Designing a minibinder against thymidylate kinase

Thymidylate kinase from Alphaproteobacteria, an enzyme that phosphorylates thymidine monophosphate, presents a chemically mixed site. Aromatic and aliphatic side chains lie beside charged ones, bordered by loops with exposed backbone. A binder has to cover the oily surfaces while replacing the hydrogen bonds that polar groups give up on leaving water.

Target sequence: MQRGFFITLEGGEGAGKTTLLANLQARLRSQGHEVVLTREPGGTPGAEAIRALLVTGSADRWTALSELCLFFAAREDHLDRLIRPALARGAIVLCDRFSDSTRAYQGQAGGAGRAAVDMLDQLIVGTTQPDLTLILDIDPAIGLKRAAARRGHEDRFEGKAFAFHTALRAAYLEIAATYPARCAVLDAATAPQELADVAWSTLNARLNLA

Starting binder, 65 residues in three helices: MLSSDEAIERFRAQYREAKATGDLDAFVDRVKAYLRDHYGIDPDAFDSDSDAFYAYLGFLREVRE

Predicted structure:
């Protein structure tokens, strides 16, 4: 049986992940692949319920460690009920964010810490690591402007909001340097079609899709 | 209109006040309204993308620091 491939997309706001995912899904389907398009946190009824817990209630509802545990509970449900079954039947899973988002946000940007993330990732994700992670790298000034324009807003991120996104960008680049065999950094400042072409070439170069 | 730095500092002051008075639910409502009105970010929407979810969490962490 042909094995499935687990592909994740990572990056800051405005990098174009949604558009790229749709393009890659269409190209993969045109070549005869079954494609499962999903996202985190979410993708299953249980994981969507946990997503709701993370964004409702008081600002202090969860400790950093409790929050981290909720992310991984959602991830475990998503892996068990959707991702692993899809991979076992030979499907390609395209996932909008995964453990590298948890590393970037909860591990390096003042959350529960990288050691806790890595411990839970080993326990819950184990051998079901992505075969390829596409990190869509973009200057936050460009990405935030794109995101605001798409939503019909013209406010600009400046100051501390911008610094957070700059630190997030640095965290993703560090992750790519730590896991070079599975990570590819793509220039998301390029036009959407050019980004899609480079991503497609990367998939073919890094994976034995057939 | 407030700059991003002025908005963050204003919300930091509101967070500290809301924490002291136990009004954190109302504070979260104000943060979500601000993000919707100024950035089009709605983490509560069923069809919200992963970027809206993480933008909310990142902003909230920034204002709590």
């Amino acid at each position: 049986m042909q094995r499935g491939f687990f592909i994740t997309l990572e990056g800051g706001e405005g990098a174009g992940k949604t558009t790229l995912l749709a393009n890659l899904q269409a190209r993969l389907r045109s070549q005869g692949h079954e494609v499962v398009l999903t996202r985190e946190p979410g993708g299953t009824p249980g994981a969507e319920a946990i997503r709701a817990l993370l964004v409702t209630g008081s600002a202090d509802r969860w400790t950093a460690l409790s929050e981290l545990c909720l992310f991984f509970a959602a991830r475990e449900d998503h892996l068990d009920r959707l991702i692993r079954p899809a991979l076992a039947r030979g499907a390609i899973v395209l996932c909008d964010r995964f453990s590298d988002s948890t590393r970037a946000y909860q591990g390096q940007a003042g959350g529960a810490g990288r050691a806790a993330v890595d411990m839970l990732d080993q326990l819950i994700v184990g051998t079901t690591q992505p075969d390829l992670t596409l990190i869509l790298d973009i200057d936050p000034a460009i990405g935030l402007k794109r995101a605001a324009a798409r939503r019909g807003h013209e406010d600009r991120f400046e100051g501390k909001a911008f610094a957070f996104h700059t630190a997030l960008r640095a965290a993703y680049l560090e992750i790519a340097a730590t896991y070079p065999a599975r990570c590819a950094v793509l220039d998301a400042a390029t036009a959407p079609q050019e980004l899609a072409d480079v991503a497609w070439s990367t998939l073919n170069a890094r994976l034995n899709l057939a | 209109m407030l700059s991003s730095d002025e908005a963050i500092e204003r919300f930091r002051a509101q967070y500290r006040e809301a924490k002291a008075t136990g009004d954190l639910d109302a504070f979260v409502d104000r943060v979500k309204a601000y993000l919707r009105d100024h950035y089009g970010i709605d983490p509560d929407a069923f069809d919200s993308d992963s970027d809206a979810f993480y933008a909310y969490l990142g902003f909230l962490r920034e204002v709590r620091e």

All structures and binding effects described here were computed, and none was measured. Each variant was compared with its parent, the best design up to that point.

Asp37→Leu, in the binder's second helix, left predicted affinity about the same. Both residues hydrogen-bonded to target His153 through their backbone, which may explain why the side chain could be swapped. Binder Glu9 lost a salt bridge to target Lys160, and the parent was kept.

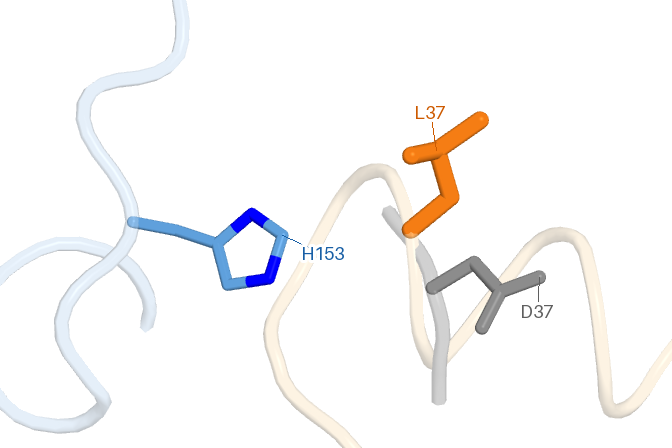
Asp37→Leu near target His153, with the old side chain gray, the new one orange and target residues blue. Throughout, dashed lines are the polar contacts of just the one model drawn; some don't hold up in repeat predictions, and the text doesn't count them.

With Ser48→Asp/Arg61→Lys, computed binding was essentially unchanged. In the binder's loop before the third helix, Ser48 had hydrogen-bonded to target Arg39 and Arg51, whereas aspartate only grazed the target. Binder Arg61 had engaged target Glu67 and the backbone of Tyr105, while lysine reached the backbone of target Ala109. The original contacts seemed dispensable, but the pair offered no advantage and was set aside.

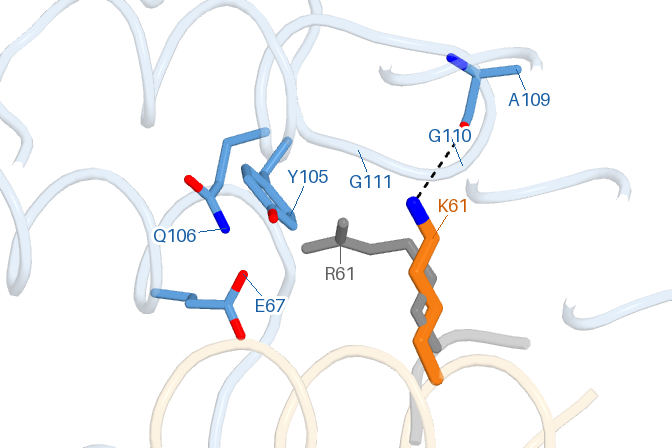
Arg61→Lys with target Glu67, Tyr105 and Ala109.

Lys32→Glu/Glu62→Lys was predicted to weaken binding, and no reliable pose emerged. Binder Lys32, in the second helix, had hydrogen-bonded to the backbone of target Val55, while binder Glu62 lay at the fringe of target Lys160 and Phe164. Glutamate cannot donate that bond, and a new lysine might repel the target's Lys160, so either reversal could have been responsible.

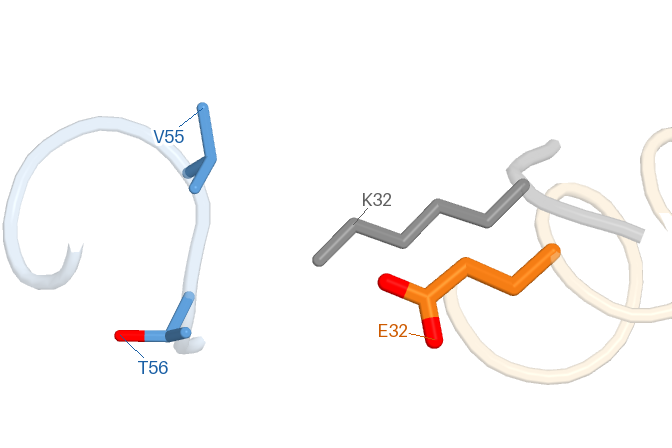
Lys32→Glu, laid onto the parent's pose, with target Val55 and Thr56.

The modelled interface deteriorated with Asp37→Pro, and the binder's placement became uncertain. Leucine had preserved the backbone bond to target His153 here. Proline lacks an amide hydrogen and tends to disrupt helices, so this position probably depended more on backbone shape than on charge.

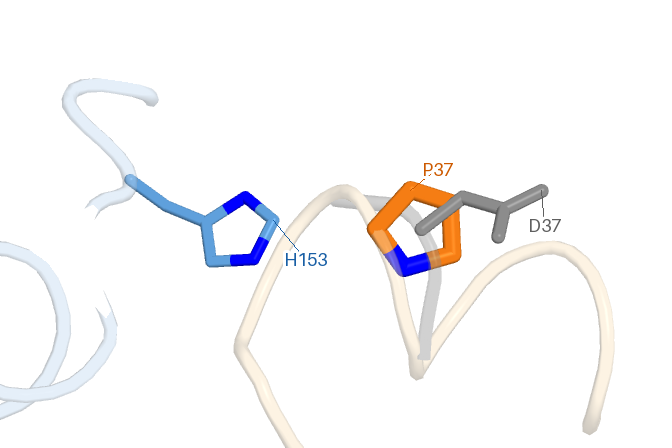
Asp37→Pro, overlaid on the parent's pose, beside target His153.

Tyr15→Leu/Leu60→Trp sent computed binding sharply down, leaving no dependable pose. Tyr15, in the binder's first helix, had rested against target Ala59 and Asp60 and hydrogen-bonded to the latter, which a leucine side chain cannot do. Binder Leu60 had only brushed target Ala59, and tryptophan may have crowded that spot. The two effects could not be separated.

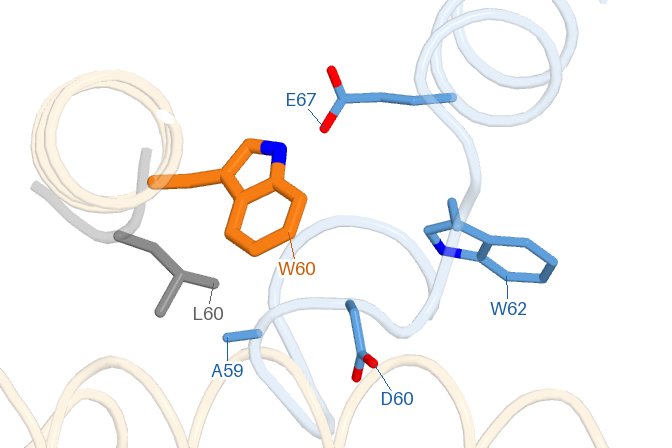
Leu60→Trp with target Ala59, Asp60, Trp62 and Glu67.

For Ile8→Glu/Tyr54→Thr, predicted affinity decreased greatly, and the complex could not be modelled with confidence. Binder Ile8 had touched target Ala161, while Tyr54, on the binder's third helix, had nestled among target Phe71, Arg97, Ser101 and Tyr105. Threonine would probably leave much of that pocket empty, although the new charge at binder position 8 could also have contributed.

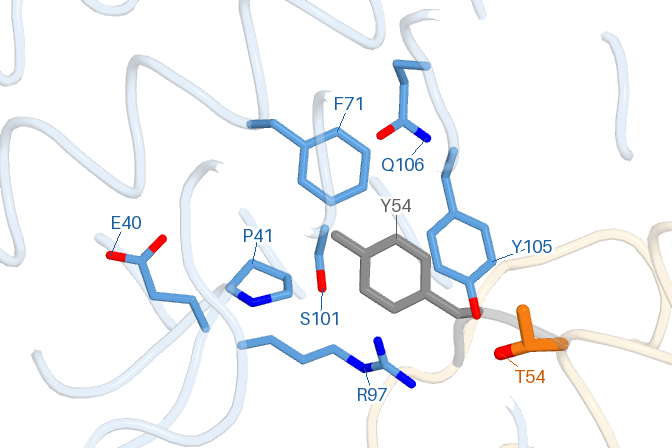
Tyr54→Thr with target Phe71, Arg97, Ser101 and Tyr105.

Tyr39→Phe/Leu57→Asn made little difference to the modelled interface. At the end of the binder's second helix, Phe39 retained the tyrosine's contact with target Phe157 and added Phe162. Binder Asn57, however, largely gave up the leucine's packing against target Phe71. A gain and a loss may have cancelled, and the starting design remained the parent.

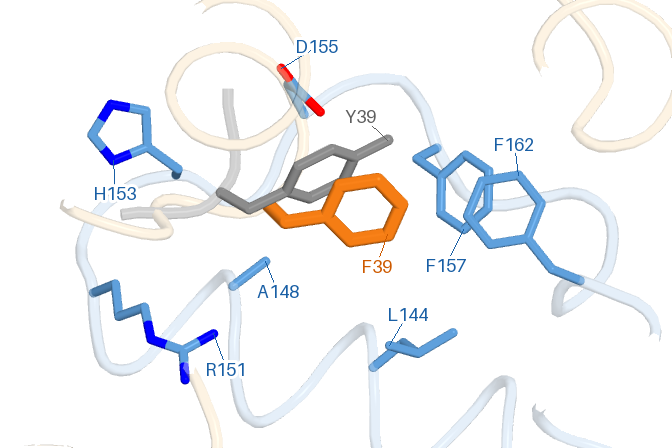
Tyr39→Phe with target Phe157 and Phe162.

Computed binding went up with Tyr39→Arg/Arg64→Lys, which became the new parent. Near the binder's C terminus, Lys64 kept the arginine's hydrogen bond to the backbone of target Ala59 and added a salt bridge to target Asp60. Binder Arg39 left target Phe157 and only skimmed Arg151 and His153. The salt bridge offered a plausible explanation, though this pair alone could not assign the credit.

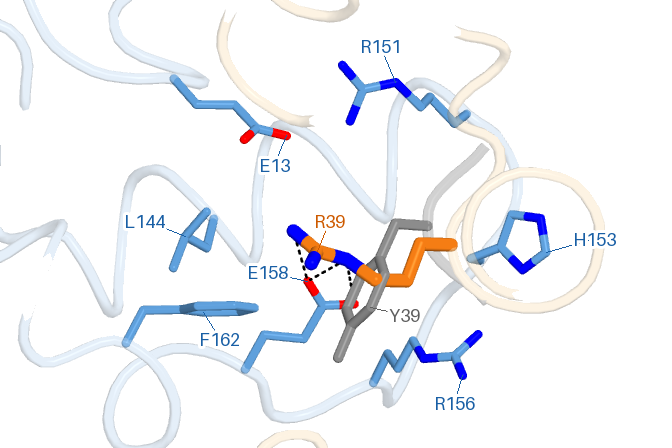
Tyr39→Arg with target Arg151, His153 and Arg156.

Ser4→Phe/Phe27→Trp lowered predicted affinity. At the start of the binder's first helix, Ser4 had made only glancing contact in this parent, and phenylalanine settled against target Ala161. Binder Trp27 touched target Ala59 as phenylalanine had, but binder Lys19 lost its salt bridge to target Asp60 and binder Tyr15 its packing there. The larger ring at position 27 may have disturbed these neighbours.

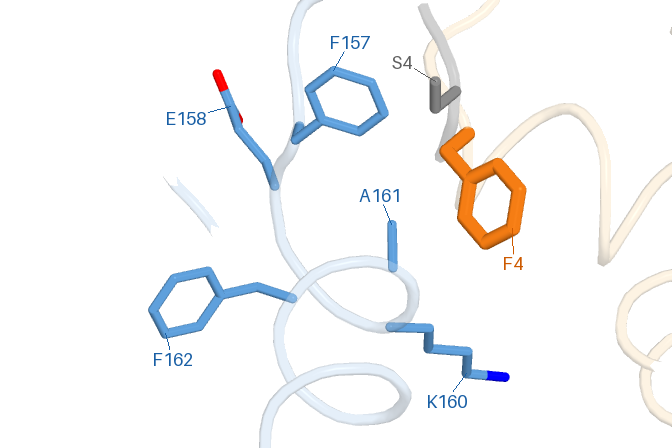
Ser4→Phe with target Phe157, Glu158 and Ala161.

Val28→Ile/Gly40→Thr was predicted to weaken binding severely and gave no trustworthy pose. Binder Val28 had fitted against target Ser58 and Ala59, and Gly40, just beyond the binder's second helix, had made a backbone hydrogen bond to target His153. Glycine permits turns that branched residues resist, so threonine may have distorted the loop, but crowding by isoleucine was also possible.

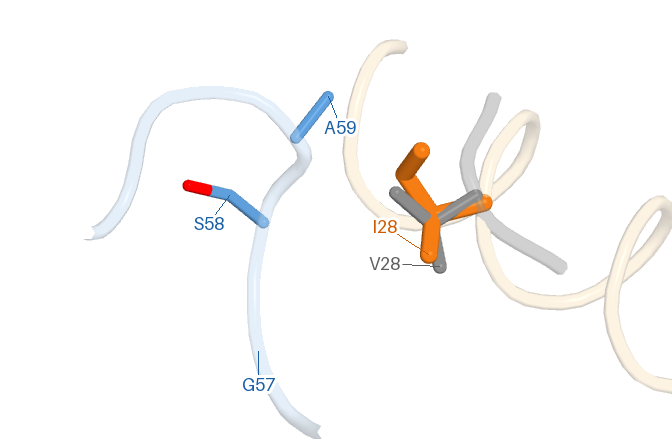
Val28→Ile, superposed on the parent's pose, with target Gly57, Ser58 and Ala59.

Tyr54→Glu made the modelled interface deteriorate badly, with no credible placement for the binder. This change isolated the loss of the tyrosine that had lain against target Phe71, Arg97, Ser101 and Tyr105. A carboxylate might seem a good partner for the target's Arg97, but it is costly to bury and cannot replace a ring's broad surface. Together with the threonine variant, this suggested a pocket suited to an aromatic side chain.

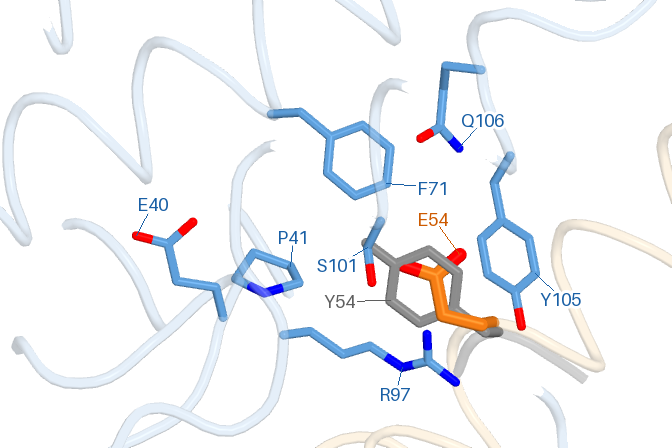
Tyr54→Glu with target Phe71, Arg97, Ser101 and Tyr105.

Predicted affinity increased with Ser4→Ile, and the change was carried forward. Where serine had scarcely reached the target, isoleucine packed against its Asp155, Arg156 and Phe157 and formed a backbone-to-backbone hydrogen bond with Arg156. Binder Ser3 and Arg39 gained contacts nearby. A compact hydrophobic side chain apparently seated the helix tip against this loop, which phenylalanine in the earlier pair had not done.

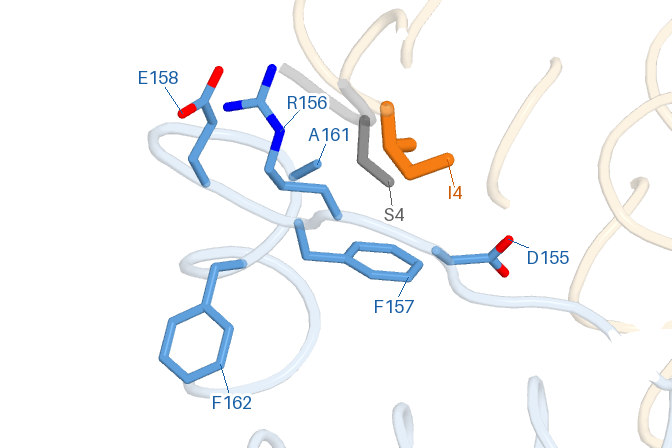
Ser4→Ile with target Asp155, Arg156 and Phe157.

Asp25→Glu/Ser50→Thr improved the modelled interface and supplied the next parent. In the binder's second helix, Glu25 packed against target Ser58 in place of the aspartate's hydrogen bond to its backbone. Binder Thr50 hydrogen-bonded to target Arg51, where serine had leaned on target Arg97. Binder Phe46 and Leu57 also gained contact with target Val55, so the benefit may have come from a small shift in seating.

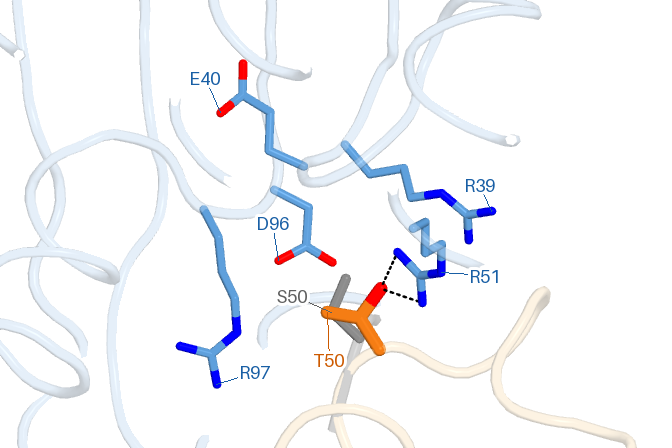
Ser50→Thr with target Arg39, Arg51, Asp96 and Arg97.

Pro43→Val/Gly58→Gln was predicted to strengthen binding and was adopted too. Neither original residue had made steady contact. In the binder's loop, Val43 packed on target Val55 and made a backbone hydrogen bond to target Arg51, taking over from binder Phe46. On the third helix, binder Gln58 reached target Phe164. Added nonpolar contact or a steadier helix without glycine could each have helped.

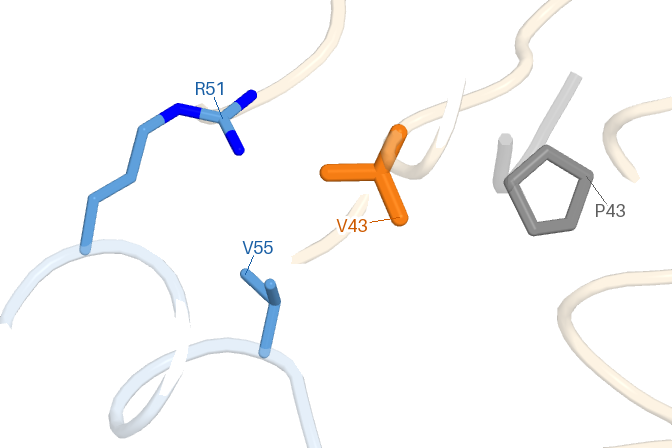
Pro43→Val with target Arg51 and Val55.

Arg39→Tyr, a return to the starting residue, brought computed binding down. In this parent, binder Arg39 formed a salt bridge with target Asp155 and a backbone hydrogen bond to target Arg151, despite their like charges. Tyrosine hardly touched either, and binder Ile4 lost its grip on the target's loop. Arginine thus seemed to help hold that loop in place, at least with Ile4 present.

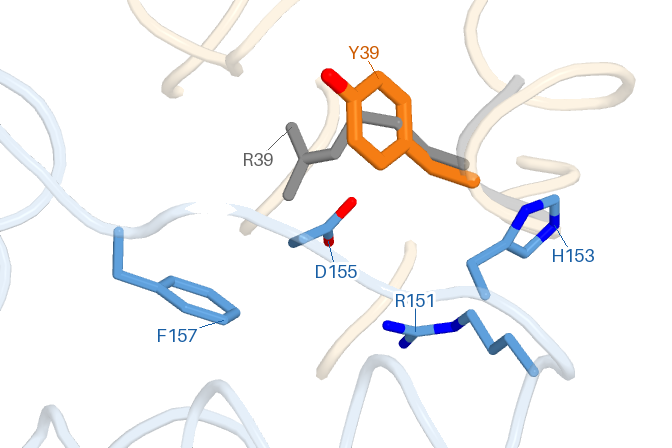
Arg39→Tyr with target Arg151, His153 and Asp155.

With Leu24→Tyr/Phe53→Trp, predicted affinity decreased steeply. Binder Trp53 kept the phenylalanine's contacts with target Pro41, Arg51, Leu54, Val55 and Phe71, and even added a hydrogen bond to the backbone of target Arg51. Binder Tyr24 lost the leucine's packing and backbone bond with target Ala59, and the salt bridge from binder Lys19 to target Asp60 disappeared. Either larger ring may have strained the fit.

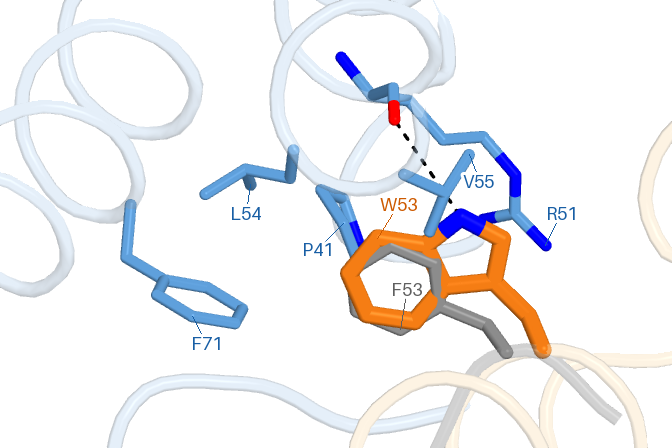
Phe53→Trp with target Pro41, Arg51, Leu54, Val55 and Phe71.

Computed binding went down with Arg39→Met/Gly40→Ile. Methionine kept the backbone bond to target Arg151 but could not form the salt bridge to target Asp155. The backbone at binder position 40 switched from target His153 to Arg151, and binder Ile4 lost its bond to target Arg156. New contacts at the binder's N terminus evidently did not compensate.

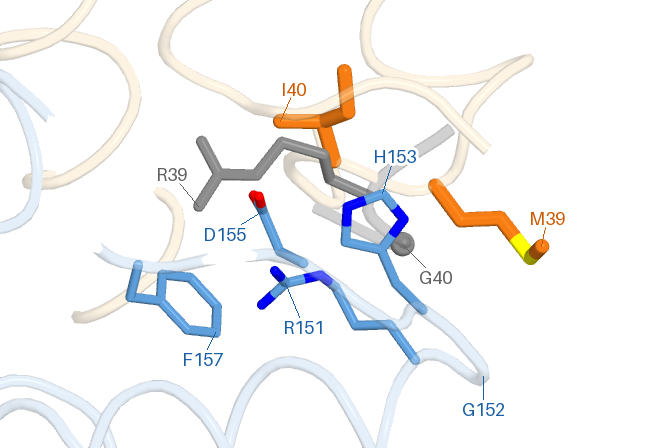
Arg39→Met/Gly40→Ile with target Arg151, His153 and Asp155.

Arg39→Tyr/Ile41→Phe was predicted to weaken binding. Binder Tyr39 packed against target Leu144, Phe157 and Phe162, while binder Phe41 reached target Glu13, Leu144 and Ala147 instead of the isoleucine's partner, Arg151. Yet the salt bridge to target Asp155 vanished, along with binder Ile4's backbone bond to target Arg156. The extra aromatic packing appeared to be worth less than the loop contacts it replaced.

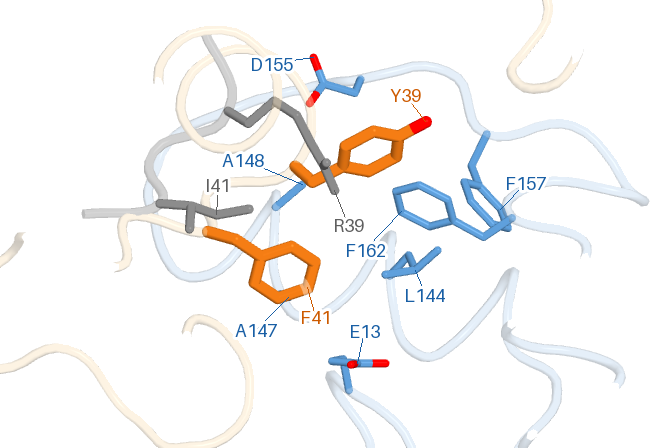
Arg39→Tyr/Ile41→Phe with target Leu144, Asp155, Phe157 and Phe162.

The best design carried Ser4→Ile/Asp25→Glu/Tyr39→Arg/Pro43→Val/Ser50→Thr/Gly58→Gln/Arg64→Lys. Its predicted binding was far better than that of the start, and its interface was modelled with confidence.

Final sequence: MLSIDEAIERFRAQYREAKATGDLEAFVDRVKAYLRDHRGIDVDAFDSDTDAFYAYLQFLREVKE

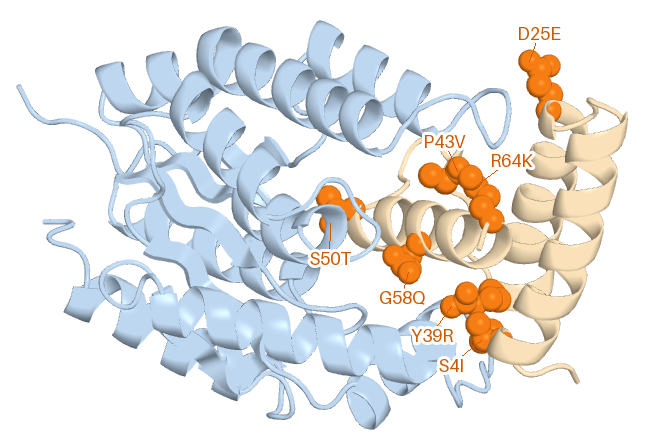
The final complex, with the target pale blue, the binder pale orange and side chains that differ from the start as orange spheres.

At the centre of this site, the predictions favored aromatic residues on the binder's third helix: Tyr54 between target Phe71 and Tyr105, and Phe53 against target Leu54, Val55 and Phe71. Beside them in the final model, binder Thr50 hydrogen-bonded to target Asp96 and Arg97, and binder Asp51 paired with target Lys17 and Arg97, a contact no variant tested directly.

On the flanking loops, the predictions favored compact packing combined with matched charges. Binder Ile4 and Arg39, the best-supported changes, held the target stretch from Arg151 to Phe157. Binder Tyr15, Leu24, Phe27 and Val28 surrounded target Ala59, while binder Lys19 and Lys64 paired with target Asp60. Binder Val43 and Gln58 extended the interface to target Val55 and Phe164.

The predictions argued against glutamate or threonine at binder position 54, proline at 37 and removal of the positive charge at 39 once Ile4 was present. Less certainly, since these came in pairs, they disfavored replacing binder Gly40, reversing the charge at binder position 32 and adding bulk around target Ala59.